# Side-chain swaps in a minibinder against a bacterial NIPSNAP family protein

The binder covered a stretch of β-sheet on a bacterial NIPSNAP family containing protein, along with neighbouring loops and part of a helix near the C-terminus. This surface offered a patch of hydrophobic side chains, bordered by polar residues and accessible backbone groups. All structures and changes in binding described here were predicted by computation, and none was measured.

Target sequence: MRVVEILLYTLKTGTGGEFHKLMQEISVPLQRSVGMDVVAFGNSLHDPDAYYLIRSYDNVDHLSSSQDAFYKSDAWRNGPRAEIIERIGTRLKSVVSLTSDAIEELRRAGM

Starting binder, 73 residues: SKEEAKRQVQQTFDFIEKLLENPSPGVLKVIEELLRNAAKIMIENGIVDKEYIDGYKKYTEKYKRSKKKIAKR

Structure prediction before any mutation:
């Protein structure tokens, strides 16, 4: 069993395309560079200003320590943070336990 | 704000709809959690508009139908 974080954002109207570019080109690669498993991310097909981000971790402690290290890092704070945060309206966070097989199902569905 | 909460609920419904395109046991577990979260947001923010109540009922029924189909396989 692994821990899966599911983030559903609503973005400021009209910013979804720029937000995705920041995620795809800067934020997600940065997250992956520090060992975070970004399972799926992207704009909603029905609303380009709605956005999902799914990440997996070994356990709750790994989730906590990984996020603490990443979001306190200079690379995040001095890089994409300001542009990312200014576009976020609301955020829903769900944390669930899933098997590795279930995570791979989500990875494929999020494509 | 209440309007922001409504947007979040609608985004949650949209994501459930996408997941229901390719249901599986793992995906269904995620949908169940998302439905619980949508209901929590609606209750906490006093969202009683017919549109959102009907949306919650619709996706709950779609979830139940998909779960039943997978159990029959």
């Amino acid at each position: 069993m692994r821990v899966v974080e599911i983030l559903l954002y609503t973005l400021k109207t009209g910013t979804g395309g720029e937000f995705h570019k920041l995620m795809q080109e800067i934020s997600v690669p940065l997250q992956r560079s520090v060992g975070m498993d970004v399972v799926a991310f992207g704009n909603s097909l029905h609303d380009p200003d709605a956005y999902y981000l799914i990440r997996s971790y070994d356990n709750v402690d790994h989730l906590s320590s990984s996020q603490d290290a990443f979001y306190k890092s200079d690379a995040w704070r001095n890089g994409p943070r300001a542009e990312i945060i200014e576009r976020i309206g609301t955020r829903l966070k769900s944390v669930v336990s899933l098997t590795s097989d279930a995570i791979e199902e989500l990875r494929r569905a999020g494509m | 704000s209440k309007e922001e909460a409504k947007r979040q609920v609608q985004q949650t419904f949209d994501f459930i709809e996408k997941l229901l395109e390719n249901p599986s046991p793992g995906v269904l577990k995620v949908i169940e959690e998302l439905l619980r979260n949508a209901a929590k947001i609606m209750i906490e923010n006093g969202i009683v508009d017919k549109e959102y109540i009907d949306g919650y009922k619709k996706y709950t029924e779609k979830y139940k139908r998909s779960k039943k189909k997978i159990a029959k396989r």

The binder's first helix laid Gln11, Thr12 and Phe15 against target Leu8, while binder Arg7 and Gln8 formed hydrogen bonds nearby. Its second helix reached target Ile6, Leu92, Val96, Leu98 and Leu106. Each variant was built on, and compared with, the best design up to that point, called the working design.

## Arg7 to His and Gln11 to Ile

Swapping binder Arg7 to His and Gln11 to Ile was predicted to be harmless but no help, and the starting design was retained. His7 still touched target Thr10 but lacked arginine's hydrogen bond to the Leu11 backbone. Ile11 gave up a hydrogen bond to the target's Tyr51 backbone and added packing on Tyr9 and Thr10. The extra packing may have offset the lost polar contacts.

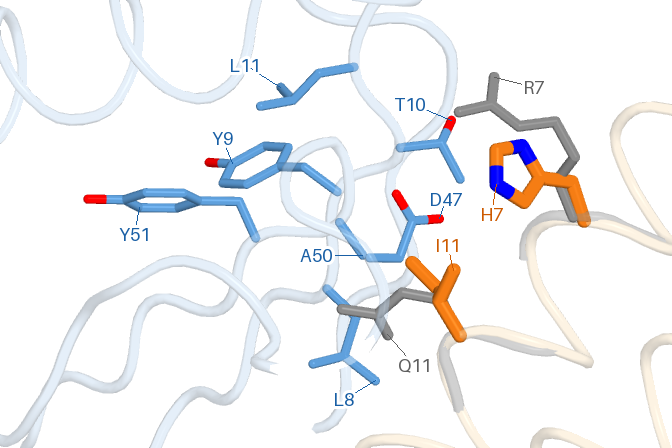
Binder Arg7 to His and Gln11 to Ile near target Leu8, Thr10 and Tyr51, with old side chains in gray, new ones in orange and target residues in blue. These views use one predicted model apiece and draw its polar contacts as dashes; the text goes by what most predictions agree on, which may be fewer bonds.

## Asp14 to Asn

The swap of binder Asp14 to Asn was expected to enhance affinity, and this variant became the working design. Aspartate had only grazed target Ser44, His46 and Asp47, whereas asparagine settled against His46. Binder Gln8 also gained a hydrogen bond to the target's Leu92 backbone. Removing a negative charge near target Asp47 plausibly eased the approach to this loop.

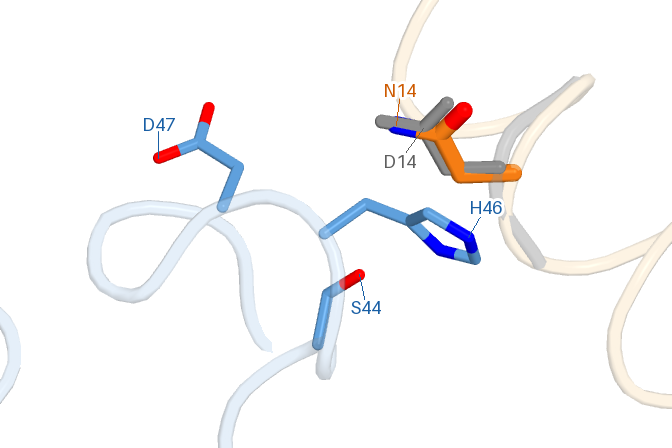
Binder Asp14 to Asn beside target Ser44, His46 and Asp47.

## Asn14 to Ser and Phe15 to Met

Together, binder Asn14 to Ser and Phe15 to Met were predicted to be harmful and were not kept. Ser14 hydrogen-bonded to target Ser44 and His46, and Met15 retained contact with target Leu8 and Tyr52 while adding Met111. However, binder Thr12 left target Leu8, and binder Gln8 lost some bonds to the target backbone. Flexible methionine may have filled the site less well than a ring, although the pairing left the cause unresolved.

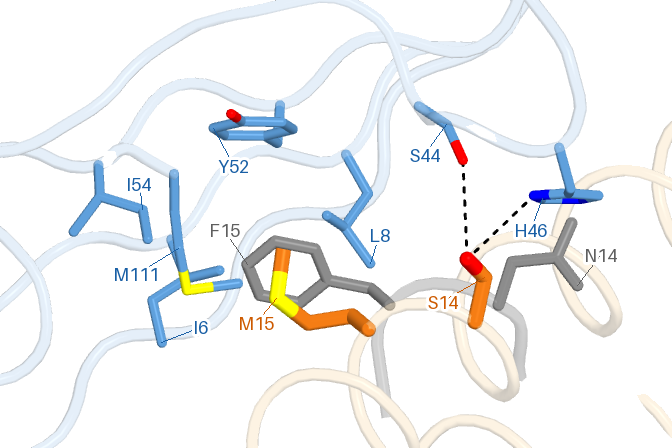
Binder Asn14 to Ser and Phe15 to Met with target Leu8, Ser44, His46, Tyr52 and Met111.

## Thr12 to Ile

Changing binder Thr12 to Ile was expected to reduce affinity, so threonine stayed. The side chain's contact shifted from target Leu8 to Leu92, and binder Gln8 lost its hydrogen bonds to the backbone of target Leu8, Arg91 and Leu92. The larger residue may have disturbed the glutamine one helical turn away.

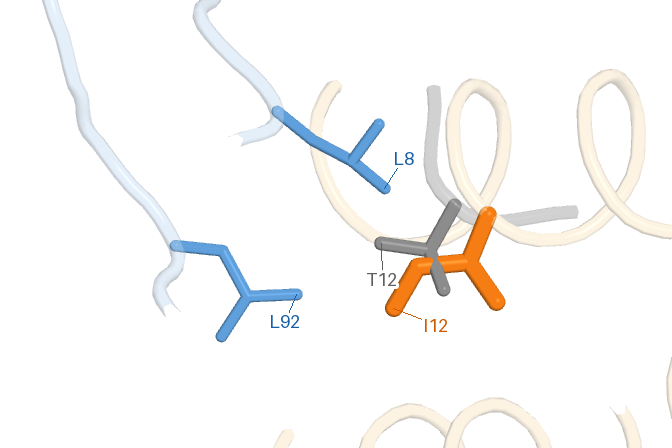
Binder Thr12 to Ile with target Leu8 and Leu92.

## Gln8 to Ala

Binder Gln8 to Ala was predicted to be harmful and was set aside. Glutamine had hydrogen-bonded to target Thr90 and to the backbone of Leu8, Arg91 and Leu92, which a methyl group cannot do. That loss was a likely explanation, but the variant could not be placed reliably on the target, leaving its contacts unknown.

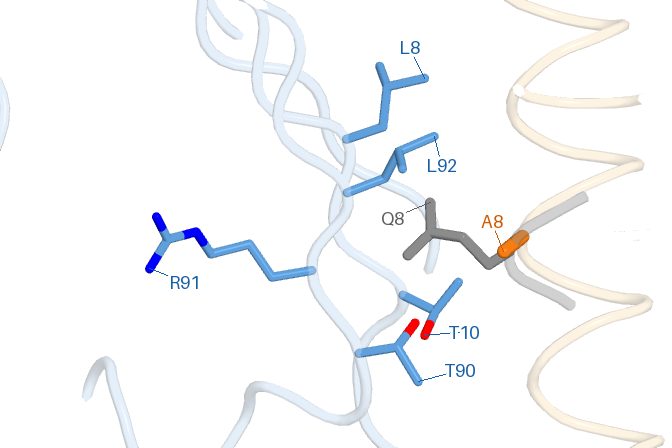
Binder Gln8 to Ala near target Leu8, Thr90, Arg91 and Leu92.

## Thr60 to Ile

With binder Thr60 to Ile, affinity was expected to stay about the same, and the swap was not adopted. This position lay in the third helix, where neither residue made lasting contact with the target, which probably explained the indifference.

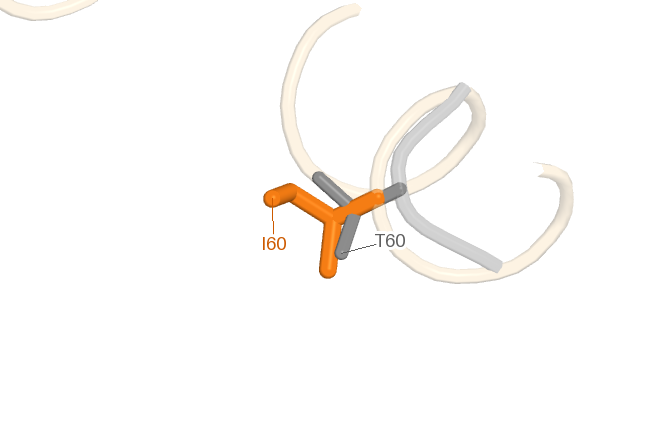
Binder Thr60 to Ile, with no target residue close enough to be drawn.

## Gln8 to Leu and Gly26 to Leu

The variant combining binder Gln8 to Leu and Gly26 to Leu was expected to reduce affinity sharply and was dropped. No dependable bound arrangement emerged. Leu8 in the binder could not supply glutamine's side-chain hydrogen bonds, and Leu26 added bulk to the second helix where glycine had just brushed target Leu98 and Ala102. Either swap could have been responsible.

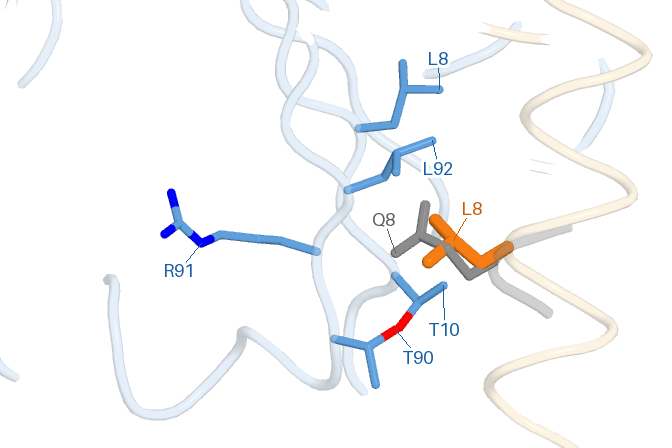
Binder Gln8 to Leu near target Leu8, Thr90, Arg91 and Leu92.

## Phe15 to Arg

Swapping binder Phe15 to Arg was predicted to be very harmful, and phenylalanine remained. The ring had rested on target Leu8 and Tyr52, whereas the arginine variant's position on the target was uncertain. A charged group was probably costly to bury against this largely nonpolar patch.

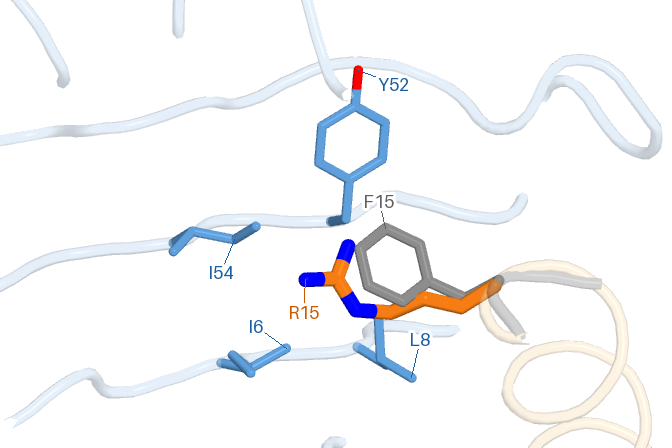
Binder Phe15 to Arg, overlaid on the earlier design's pose, with target Ile6, Leu8, Tyr52 and Ile54.

## Lys18 to Gln and Lys29 to Thr

Binder Lys18 to Gln and Lys29 to Thr were jointly predicted to be helpful, and both joined Asn14 in the working design. The lysines had hydrogen-bonded to the target backbone at Ala109 and Ser97, respectively. Instead, Gln18 in the first helix lay against target Leu45, and Thr29 in the second against target Leu98. The backbone of binder Gly26 gained a hydrogen bond to target Glu105.

Shorter, uncharged side chains may have suited these leucines better, though neither swap was tested alone. Binder Gln8 lost its bonds to the target backbone here, so their loss did not always accompany a poorer prediction.

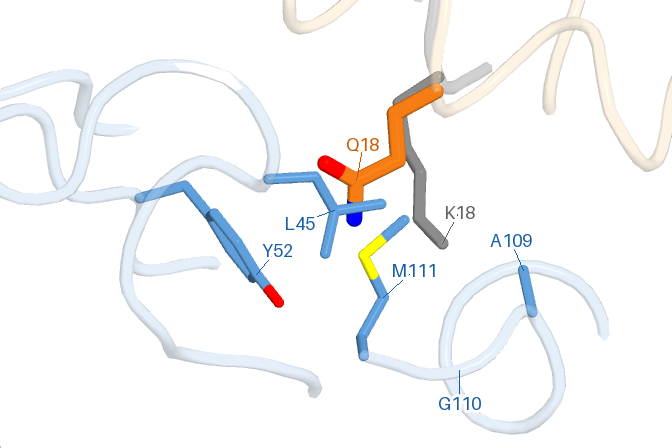
Binder Lys18 to Gln with target Leu45, Tyr52, Ala109 and Met111.

## Phe15 to Asp

Changing binder Phe15 to Asp was expected to reduce affinity greatly, and the variant was discarded. Phenylalanine had contacted target Leu8, Tyr52 and Met111, while the aspartate variant gave no trustworthy model of the complex. A short, charged side chain presumably left the hydrophobic patch uncovered and resisted being removed from water.

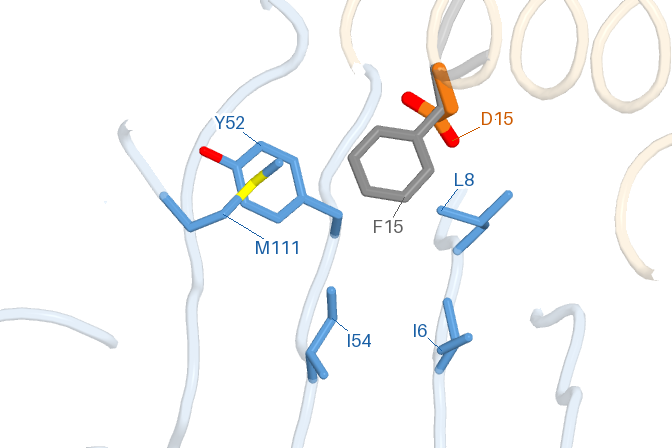
Binder Phe15 to Asp, overlaid on the earlier design's pose, with target Leu8, Tyr52, Ile54 and Met111.

## Thr12 to Ile and Gly26 to Tyr

Pairing binder Thr12 to Ile with Gly26 to Tyr was predicted to be strongly harmful, and neither was kept. Ile12 again touched target Leu92. Tyr26 reached target Asp101 and Ala102, but the hydrogen bonds from binder positions 24 and 26 to target Glu105 disappeared, as did that from binder Gln8 to target Thr90. The ring may have displaced the start of the second helix, although Ile12 had already been unfavorable alone.

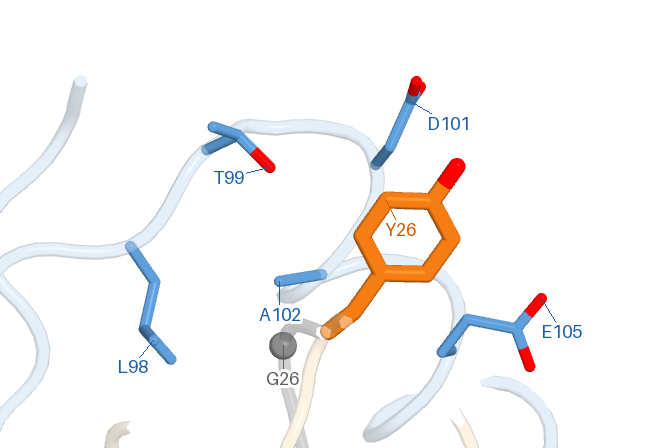
Binder Gly26 to Tyr beside target Leu98, Asp101, Ala102 and Glu105.

## Phe15 to Ile

For binder Phe15 to Ile, a large reduction in affinity was expected, and the working design stood. Isoleucine touched target Leu8, Tyr52 and Met111 just as phenylalanine had, but the losses elsewhere included the hydrogen bond from binder Gln11 to the target's Tyr9 backbone. Hydrophobicity alone seemed insufficient, suggesting that the size and flat shape of the ring mattered.

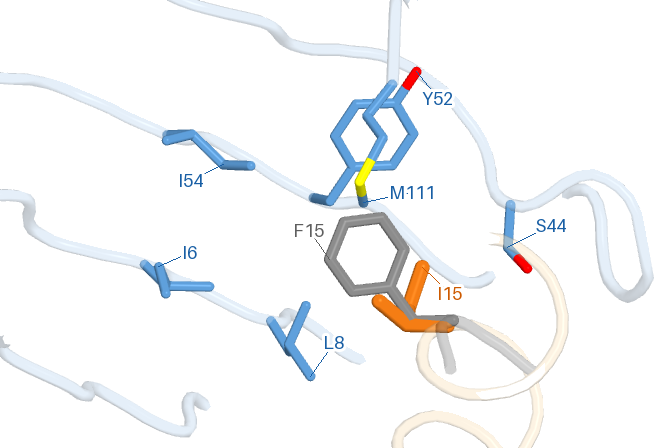
Binder Phe15 to Ile with target Leu8, Tyr52, Ile54 and Met111.

## Thr29 to Trp

The swap of binder Thr29 to Trp was predicted to be very harmful and was rejected. Both residues rested on target Leu98, and nothing else changed among the contacts, so they did not explain the result.

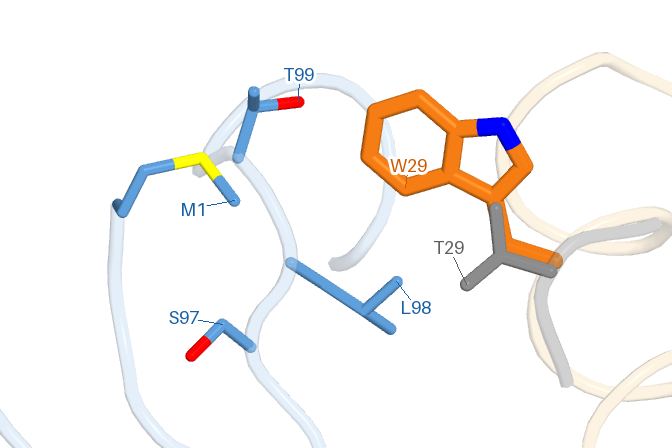
Binder Thr29 to Trp near target Met1, Ser97, Leu98 and Thr99.

## Arg7 to Lys and Asn37 to His

Binder Arg7 to Lys together with Asn37 to His was expected to reduce affinity severely, so the pair was left behind. Arg7 had formed a salt bridge with target Asp47 and hydrogen bonds to the Leu11 and Asp49 backbone. Asn37, in the second helix, had bonded to target Ser94. Lysine keeps the charge but lacks arginine's broad array of hydrogen-bond donors, which may have mattered. The variant's placement was too uncertain to confirm this, and neither swap was isolated.

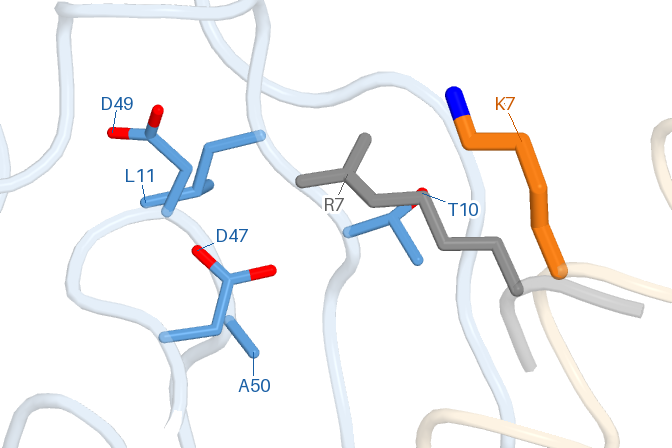
Binder Arg7 to Lys with target Thr10, Leu11, Asp47 and Asp49.

## Val30 to Leu

Changing binder Val30 to Leu was predicted to be highly harmful, and valine was retained. Leucine met the same target residues, Ile6 and Leu106, while binder Gln8 lost its hydrogen bond to target Thr90. A longer side chain in a snug site may have shifted the binder, though the local contacts gave no clear cause.

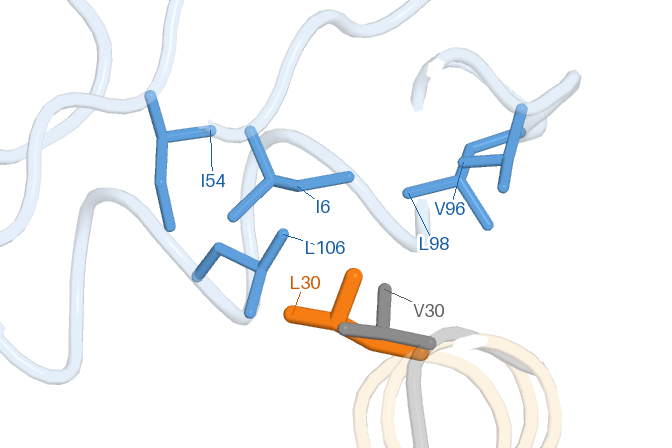
Binder Val30 to Leu among target Ile6, Ile54, Val96, Leu98 and Leu106.

## Gln11 to His

Swapping binder Gln11 to His was expected to enhance affinity greatly, and the variant became the working design. Histidine preserved glutamine's packing on target Leu8 and Ala50 and its hydrogen bond to the Tyr9 backbone. It added packing on target Tyr9, Thr10 and Tyr51, plus a bond to the Tyr51 backbone. Binder Gln8 and Thr12 also re-engaged target Leu8. The polar ring apparently combined broad packing, which isoleucine had offered earlier, with hydrogen bonding, which isoleucine could not provide.

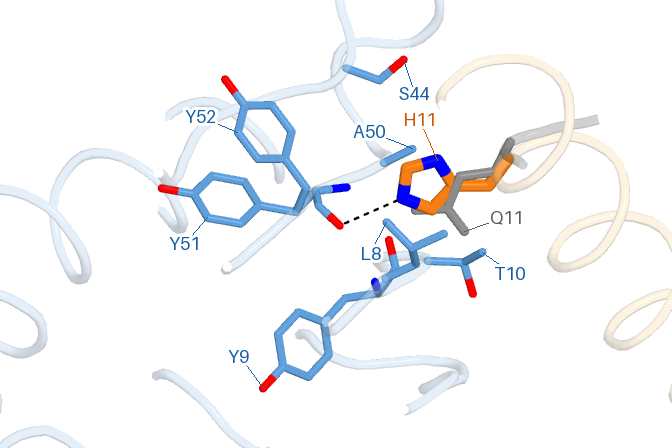
Binder Gln11 to His with target Leu8, Tyr9, Thr10, Ala50 and Tyr51.

## Arg7 to Gln and Asn37 to Trp

In combination, binder Arg7 to Gln and Asn37 to Trp were predicted to be very harmful and were not carried forward. Gln7 still touched target Thr10 but lost the Asp47 salt bridge and the backbone hydrogen bonds. Trp37 kept the bond to target Ser94 and spread onto Ile6, Leu8 and Lys93, while binder Gln8 and His11 lost contacts with target Leu8. Removal of the arginine, crowding by the tryptophan, or both may have outweighed the added packing.

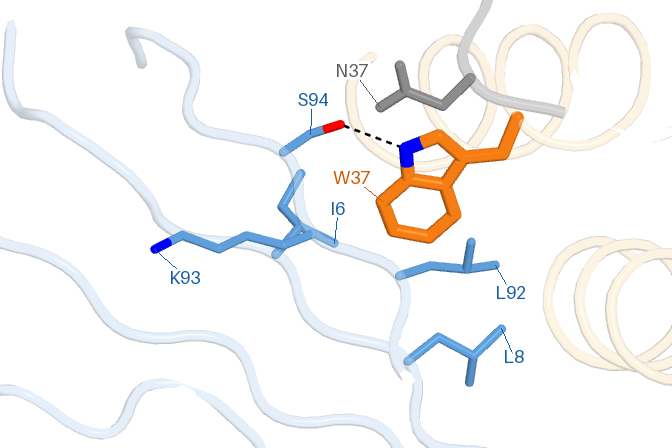
Binder Asn37 to Trp with target Ile6, Leu8, Leu92, Lys93 and Ser94.

## The resulting design

The best design carried Gln11 to His, Asp14 to Asn, Lys18 to Gln and Lys29 to Thr. It was expected to have much higher affinity than the starting binder, and its interface was modelled with confidence.

Final sequence: SKEEAKRQVQHTFNFIEQLLENPSPGVLTVIEELLRNAAKIMIENGIVDKEYIDGYKKYTEKYKRSKKKIAKR

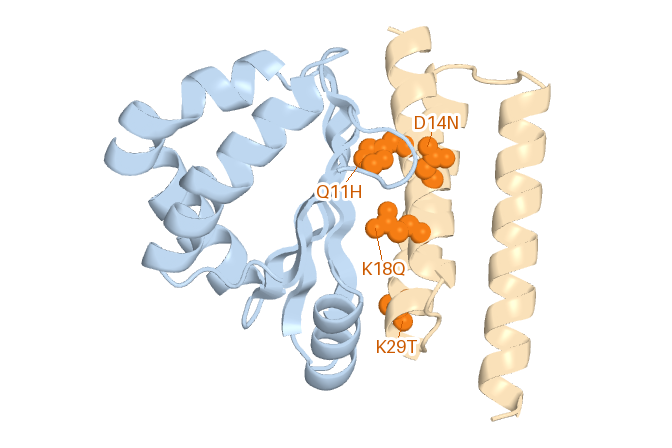
The whole final complex, with the target in pale blue, the binder in pale orange and side chains that differ from the start as orange spheres.

## What the predictions favored

The predictions favored an interface centred on the binder's first helix, with Phe15 covering target Leu8 and Tyr52 and His11 both packing and hydrogen-bonding at target Tyr9 and Tyr51. Alongside these, they preferred a polar Gln8 near target Thr90 and a small Thr12. Binder Arg7 and Asn37 supplied further polar contacts, although neither was varied alone. Neutral residues were favored around this centre: Asn14 near target His46 and Asp47, and the pair Gln18 and Thr29 against target Leu45 and Leu98.

The swaps to avoid in the binder were charged or aliphatic replacements for Phe15, removal of the Gln8 amide, and added bulk at Thr12, Thr29 or Val30. Large residues at binder positions 26 and 37 were also suspect, on the weaker evidence of paired swaps. Touching more of the target did not by itself raise predicted affinity.